Student: The target is a putative membrane protein from Mycobacterium.

Target sequence: MRDHFFGRHQARRLSRRFARVGVEIPSGRLREMLVGMPVSDDEMTSVSFALIAIRINHENRVAKVRRLQRRCRQALISVGLASSR

Starting binder: EEEEEEEEEKKEELIEIIDEGAEEIKKHFDNGDIVEVRRIFRKVMREVFKYLSEDQKAKFLKILVEELIGSDDTSDDFLDHFAKLLKKFIKAR

The predicted pose of the binder on its target:
């Protein structure tokens, strides 16, 4: 049975993304967890937090950018600058 | 009889912990206080993971990884989805 859903490259990328939110888990360990090796409650908590934090930070950043874009567009319309762009 | 009633009370307690935690996390997340978000999240997950079986924890992790990797759209309700997923696992226990 082949399993290429989560390769070594993807595990390294995920490990680096985890580190950005303060969670240090080696990529090899992440691969072990995903193939069903035993995971401690502390590890589960850390991985779950990292996954949620990565997603929430992305959503928050996108939402902030969209709000800023809306404010800039409204300001440009208010001063008649929207038609020049 | 009483063991079943205690089990249902425990499930209800955990569901309340998840819901209250999610509300608190939303407040601090909106304020940009990631340190408090992390603290509350750890508190909630510690209680929930004590209750879940090892098989359930493995399934939960795989679902989260798949959703993170496979999602092209950002959902404004990902925290609500996360809370619903936890509660589903609690009720299935």
């Amino acid at each position: 049975m082949r399993d290429h859903f989560f390769g070594r490259h993807q595990a390294r990328r995920l490990s680096r993304r985890f580190a950005r939110v303060g969670v240090e888990i080696p990529s090899g360990r992440l691969r072990e967890m995903l193939v069903g090796m035993p995971v401690s409650d502390d590890e589960m908590t850390s991985v779950s937090f990292a996954l949620i934090a990565i997603r929430i930070n992305h959503e928050n950043r996108v939402a902030k950018v969209r709000r800023l874009q809306r404010r800039c567009r409204q300001a440009l319309i208010s001063v008649g600058l929207a038609s020049s762009r | 009889e009483e063991e079943e009633e205690e089990e249902e009370e425990k499930k209800e307690e955990l569901i309340e912990i998840i819901d209250e935690g999610a509300e608190e996390i939303k407040k601090h997340f909106d304020n940009g206080d990631i340190v408090e978000v992390r603290r509350i999240f750890r508190k909630v997950m510690r209680e929930v993971f004590k209750y879940l079986s090892e098989d359930q924890k493995a399934k939960f992790l795989k679902i989260l990884v798949e959703e993170l990797i496979g999602s092209d759209d950002t959902s404004d309700d990902f925290l609500d989805h996360f809370a619903k997923l936890l509660k589903k696992f609690i009720k299935a226990r």

Every structure and outcome here is a prediction, and none rests on a binding measurement.

What does R38Q+S71G do to the binder?

Tutor: It leaves predicted binding about the same. Position 38 is in helix 2 and position 71 in a loop, but neither the start nor the mutant docks with confidence, so there are no reliable contacts to compare. The start remains the running best.

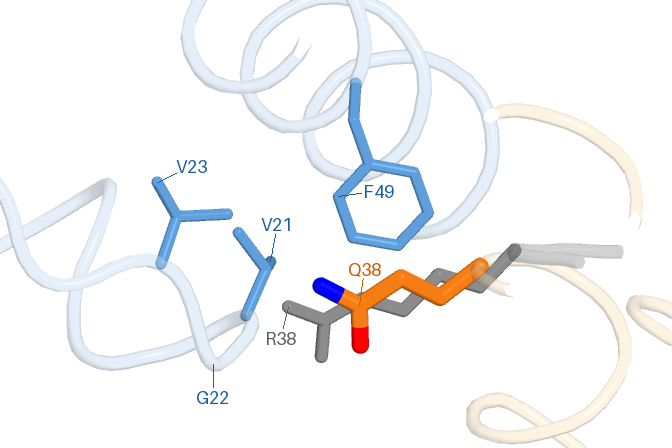
R38Q is shown with target V21, G22, V23 and F49, with the old side chain gray, the new one orange and target residues blue. Each close-up shows one of several predicted models, with close polar atoms joined by dashes; the text goes by what most predictions agree on, which may be fewer bonds.

Student: And F29A+F49N?

Tutor: This is a far better predicted binder and becomes the running best. A definite pose emerges, with A29 in helix 1 resting against target I56. N49 in helix 2 hydrogen-bonds to the backbone of target D41 and to T45, while touching D41 and M44. An amide can make bonds that phenylalanine cannot, and alanine may let the helix approach more closely, but the credit can't be divided.

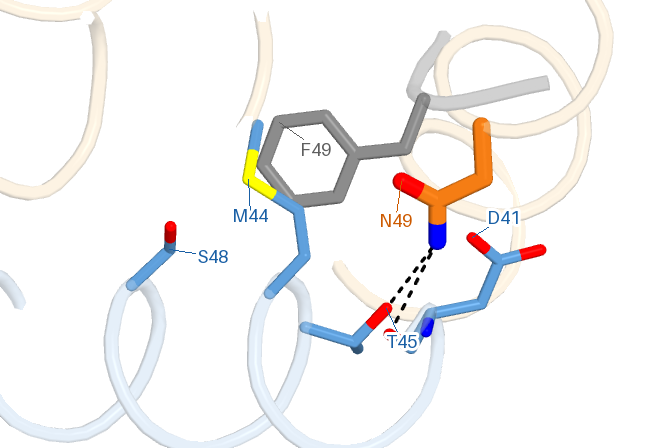
F49N is shown with target D41, M44, T45 and S48.

Student: What happens with I34V+L61H?

Tutor: The mutant is a much poorer predicted binder, with no dependable pose. I34 in helix 2 had covered target F49, A53 and I56, and L61 in helix 3 had met target V39, M44 and V47. Shortening one side chain and making the other polar plausibly weakens both hydrophobic patches at once.

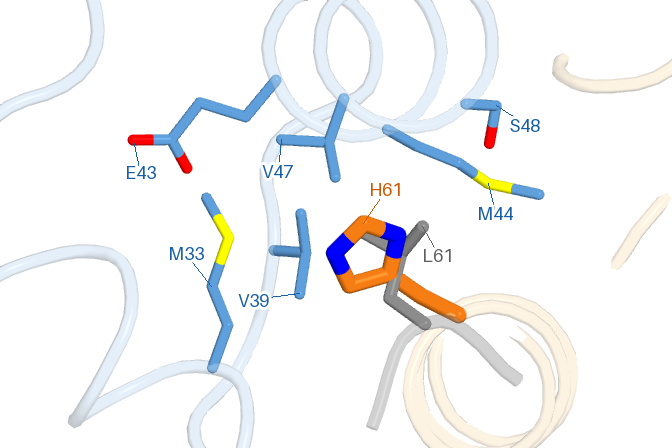
L61H is shown with target M33, V39, E43, M44, V47 and S48.

Student: How about K62R+D76A?

Tutor: Predicted binding hardly moves, so neither is kept. In helix 3, K62 lies against target L34 and V35, whereas arginine keeps only L34 and hydrogen-bonds to its backbone. Loop residue D76 merely grazes target E59, and alanine has no steady contact. Binder S75 gains hydrogen bonds to E59, but some packing disappears elsewhere, so the changes may cancel.

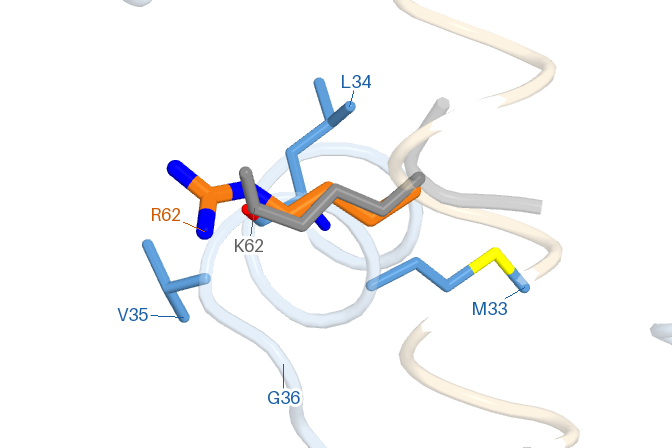
K62R is shown with target M33, L34, V35 and G36.

Student: What comes of L68V+F78M?

Tutor: A far poorer predicted binder. L68 in helix 3 spans target L14 and L51, but valine reaches only L51. F78 in helix 4 contacts target L51, I52 and R55, while methionine holds only I52. Both sites probably need their hydrophobic bulk to bridge neighboring target residues.

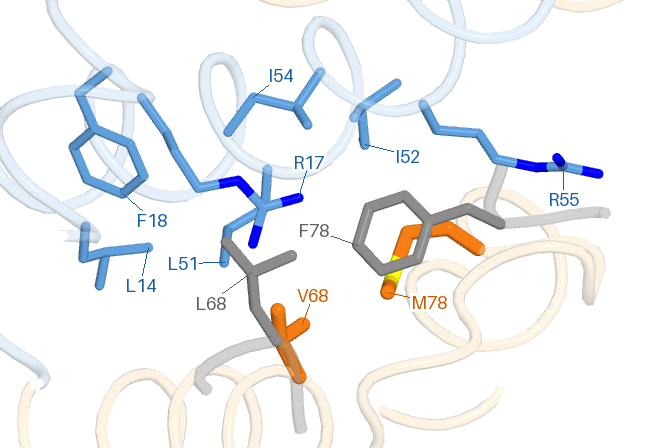
L68V and F78M are shown with target L14, R17, F18, L51, I52, I54 and R55.

Student: And V37E+L79Y?

Tutor: Against the running best, it is a much poorer predicted binder. V37 in helix 2 sits on target I56, a contact glutamate gives up. In helix 4, tyrosine does engage target I52, which L79 only brushes. However, the pose shifts, and binder A29 and I34 lose packing too. A charge facing this hydrophobic patch is a likely problem, though it isn't tested alone.

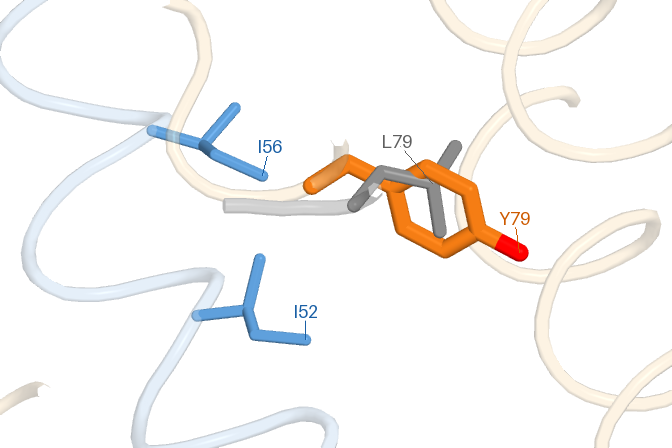
L79Y is shown with target I52 and I56.

Student: Where does I69N+F82R land?

Tutor: Well behind, as a far poorer predicted binder. I69 in helix 3 nestles against target L14 and L34, while asparagine only skims target F6 and Q10. F82 in helix 4 covers target S48 and I52. Arginine still packs, on L51 and I52, but brings its positive charge near target R55. Lost hydrophobic contact and repulsion could both contribute.

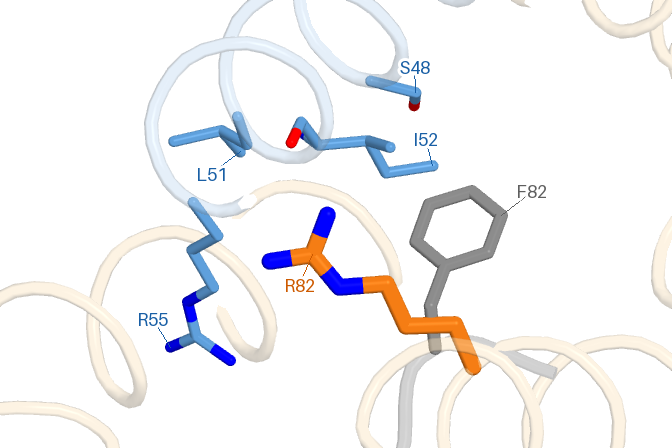
F82R is shown with target S48, L51, I52 and R55.

Student: What about N49G+V65W?

Tutor: The pair makes a much poorer predicted binder. Glycine loses the hydrogen bonds to target D41 and T45 and may destabilize helix 2. In helix 3, V65 touches target L34, and tryptophan extends that to L14, L30 and V47. Yet binder K62 and L68 lose contacts, suggesting that the big ring crowds its neighbors.

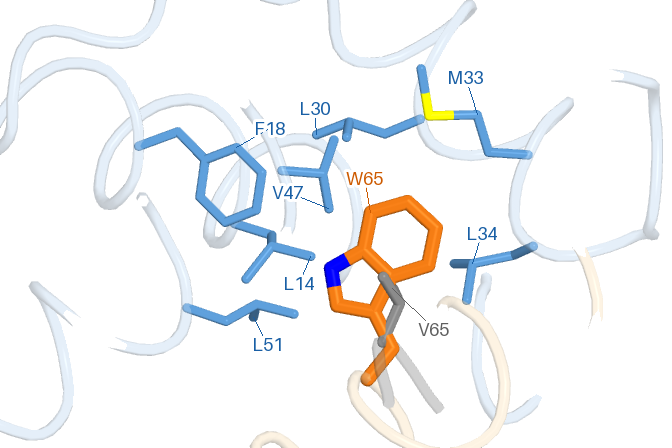
V65W is shown with target L14, F18, L30, M33, L34, V47 and L51.

Student: How does K57R+I69L fare?

Tutor: It is a poorer predicted binder. K57 in helix 3 forms a salt bridge with target D41 and leans on M44. Arginine touches both, plus target V39 and S40, and hydrogen-bonds to the V39 backbone, but the salt bridge is gone. Leucine at 69 loses target L14 and L34, so shape may matter there as well as hydrophobicity.

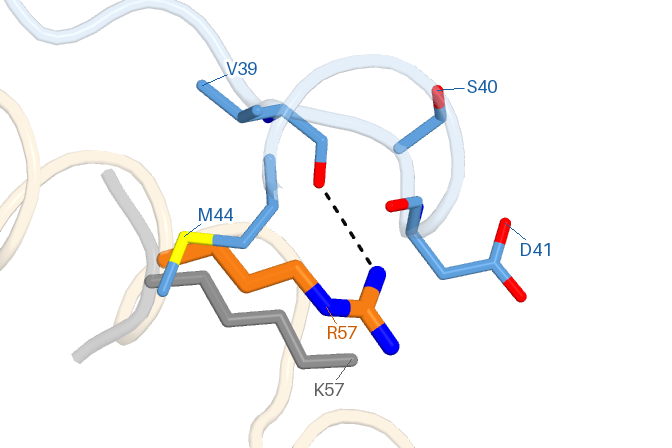
K57R is shown with target V39, S40, D41 and M44.

Student: And I69M+T74Y?

Tutor: This mutant is a poorer predicted binder than the running best. Methionine trades target L14 and L34 for Q10. In the loop, T74 touches target H58, and tyrosine adds R55. Every replacement of I69 so far loses the two leucines, which points toward a preference for isoleucine, although each has a companion mutation.

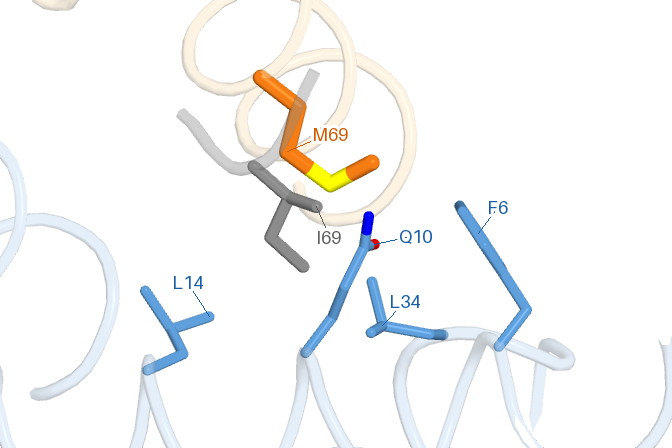
I69M is shown with target F6, Q10, L14 and L34.

Student: What does V37M+F41Y give?

Tutor: An essentially equal predicted binder, which isn't carried forward. Methionine keeps target I56 and adds target F49. Tyrosine, also in helix 2, preserves the contacts of F41 with target T45, S48, F49 and I52 and adds a hydrogen bond to S48. Binder I34 and F78 each lose a little packing, perhaps offsetting these gains.

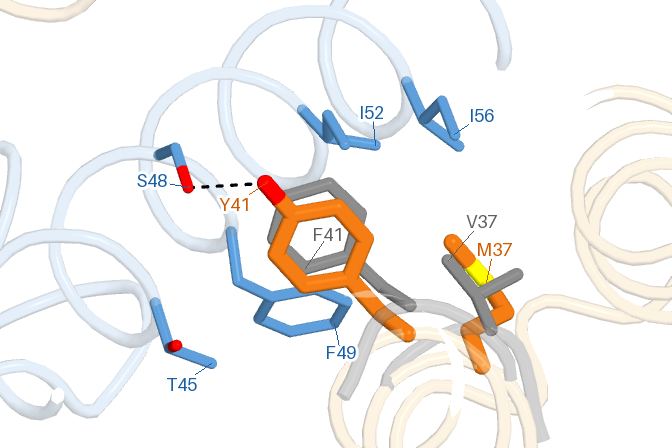
F41Y and V37M are shown with target T45, S48, F49, I52 and I56.

Student: How about K57R+F82E?

Tutor: That is a far poorer predicted binder, and its placement becomes uncertain. The original residues supply the salt bridge to target D41 and the ring against target S48 and I52. K57R does less harm in its earlier pairing, so I suspect the glutamate. Both charged replacements of F82 accompany large losses, suggesting that the site favors a nonpolar residue.

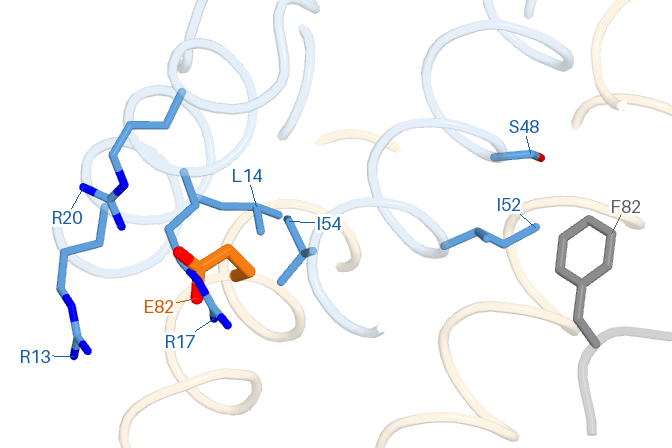
F82E, laid onto the earlier design's pose, is shown with target R13, L14, R17, R20, S48, I52 and I54.

Student: And R38Y+A58I?

Tutor: It comes out a much poorer predicted binder. Tyrosine keeps the contact of R38 with target F49 and adds target L81. A58 in helix 3 lightly touches the target loop from G36 to V39, and isoleucine presses on G36. Binder I34, K62 and I69 each lose some packing, so the added bulk may pry the surfaces apart.

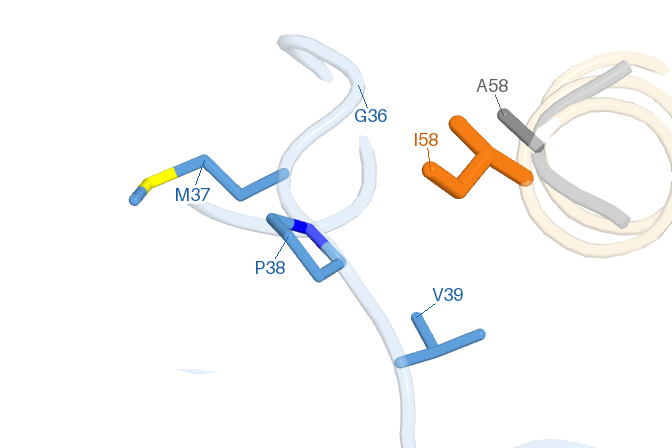
A58I is shown with target G36, M37, P38 and V39.

Student: What is the effect of G32A+L79F?

Tutor: The result is a poorer predicted binder. Loop position 32 just grazes target N60 either way. Phenylalanine at 79 gains packing on target I52 and I56, but binder I69 loses target L14 and L34, and K62 loses V35. The ring may disturb the fit, or the loop may need glycine's flexibility.

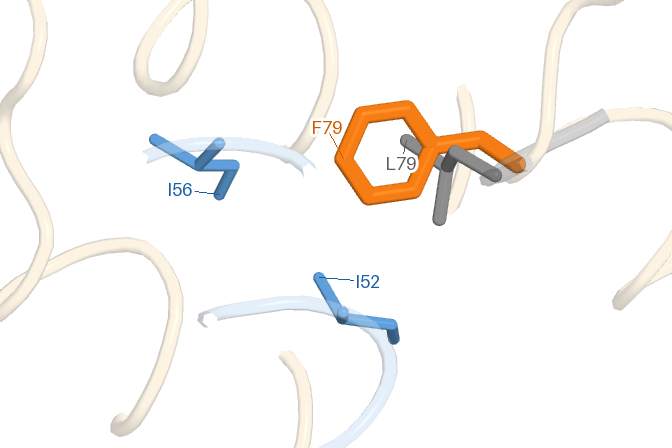
L79F is shown with target I52 and I56.

Student: What about F60I+L61H?

Tutor: Predicted binding is about level, and the running best stays. Position 60 in helix 3 touches target M44 with either residue. Histidine keeps target V39, exchanges M44 and V47 for G36, and hydrogen-bonds to the M33 backbone. The pose shifts, and binder N49 loses its bond to target D41. So L61H can be tolerated, and the earlier collapse may reflect I34V or that particular combination.

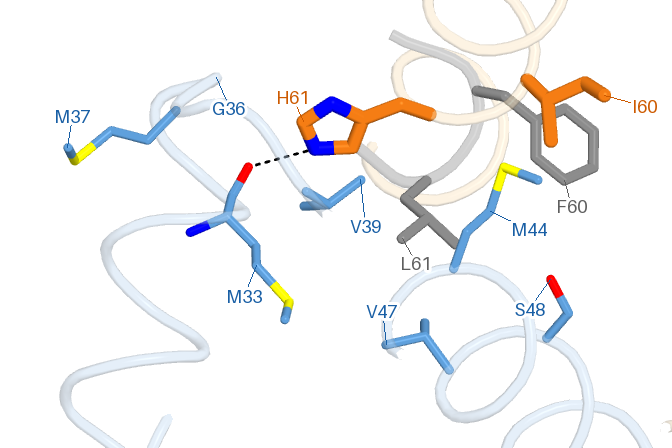
L61H and F60I are shown with target M33, G36, M37, V39, M44, V47 and S48.

Student: And F60V+L79M?

Tutor: Together they give a poorer predicted binder. Valine still meets target M44, and methionine sits more fully on target I52 than leucine does. The contacts don't explain this loss.

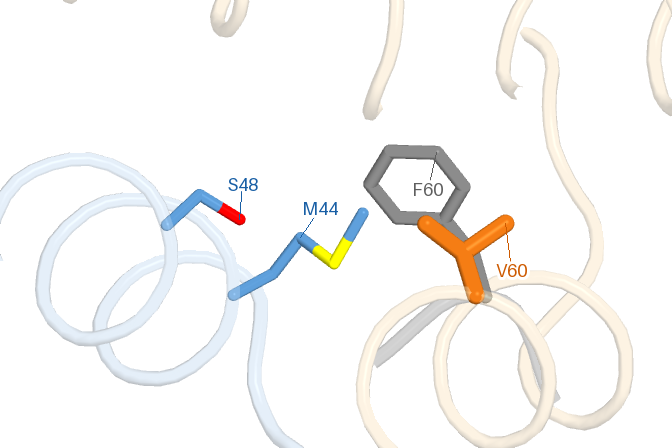
F60V is shown with target M44 and S48.

Student: How does V65A+T74L do?

Tutor: It is a poorer predicted binder. Where V65 packs against target L34, alanine only brushes L14, L34 and L51. Leucine at 74 gives up target H58 and scarcely reaches R55. Taken with the tryptophan mutant, this suggests that position 65 suits a medium-sized side chain, though neither change is isolated.

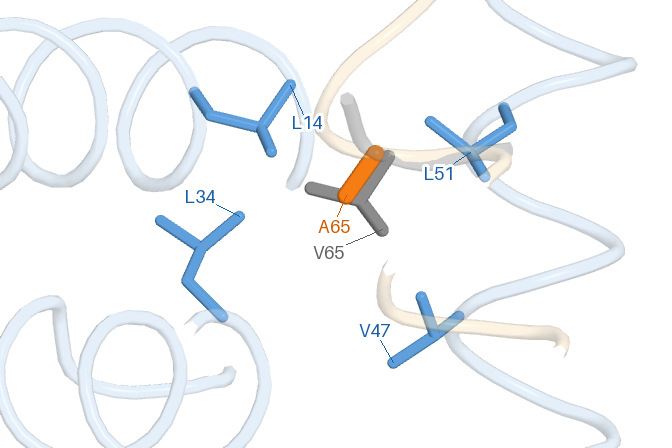
V65A is shown with target L14, L34, V47 and L51.

Student: And F41T+L64M?

Tutor: This one is a better predicted binder and takes over as the running best. Threonine retains target S48 and F49 but releases T45 and I52. In helix 3, methionine only grazes target L51, which L64 packs against. The gains lie elsewhere: the backbone of binder A29 hydrogen-bonds to target N60, V37 reaches target F49, and R42 meets target T45, although L68 loses target L14. Removing the ring may let helix 2 settle closer, but either mutation could be responsible.

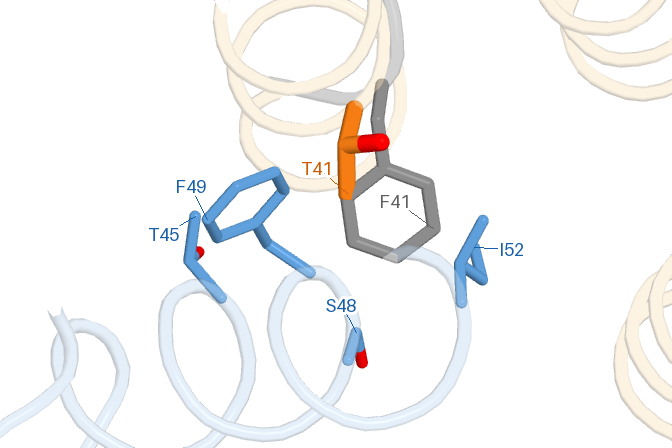
F41T is shown with target T45, S48, F49 and I52.

Student: Which design is best overall?

Tutor: The one carrying F29A+F49N+F41T+L64M. It is a far better predicted binder than the start, with a confidently modelled interface.

Final binder: EEEEEEEEEKKEELIEIIDEGAEEIKKHADNGDIVEVRRITRKVMREVNKYLSEDQKAKFLKIMVEELIGSDDTSDDFLDHFAKLLKKFIKAR

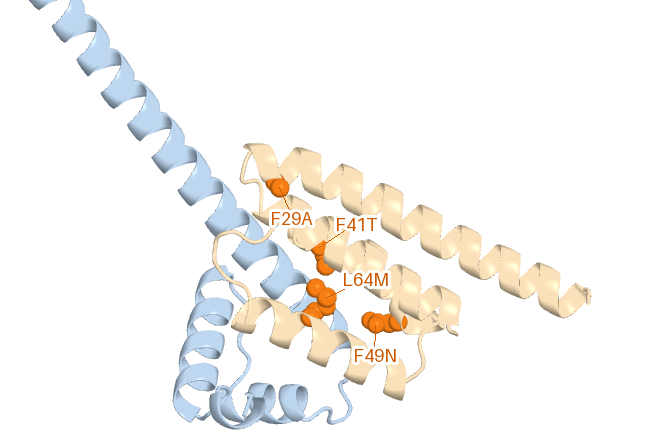
The whole final complex is shown with the target pale blue, the binder pale orange and side chains that differ from the start as orange spheres.

Student: So what does this target want from a binder?

Tutor: The predictions favor a broad hydrophobic face with a few polar anchors, though paired mutations make each single preference tentative. Binder A29, I34 and V37 cover the patch around target F49, A53 and I56, with a small residue at 29 and aliphatic ones at 34 and 37. L61, V65, L68 and I69 supply medium-sized nonpolar side chains for target L14, L34, V47 and L51, although 61 can accept histidine in a shifted pose. Aromatic F78 and F82 suit the surface around target L51 and I52.

The favored polar anchors are N49, hydrogen-bonding to target D41 and T45, and K57, forming a salt bridge with D41. Position 41 needs no ring, at least alongside M64.

The predictions argue against charges at 37 or 82, replacing I69, shrinking 65 or 68, and adding bulk at 58, 65 or 79. Extra contacts from one larger side chain often come with lost packing elsewhere, so the fit of the whole face is what they favor.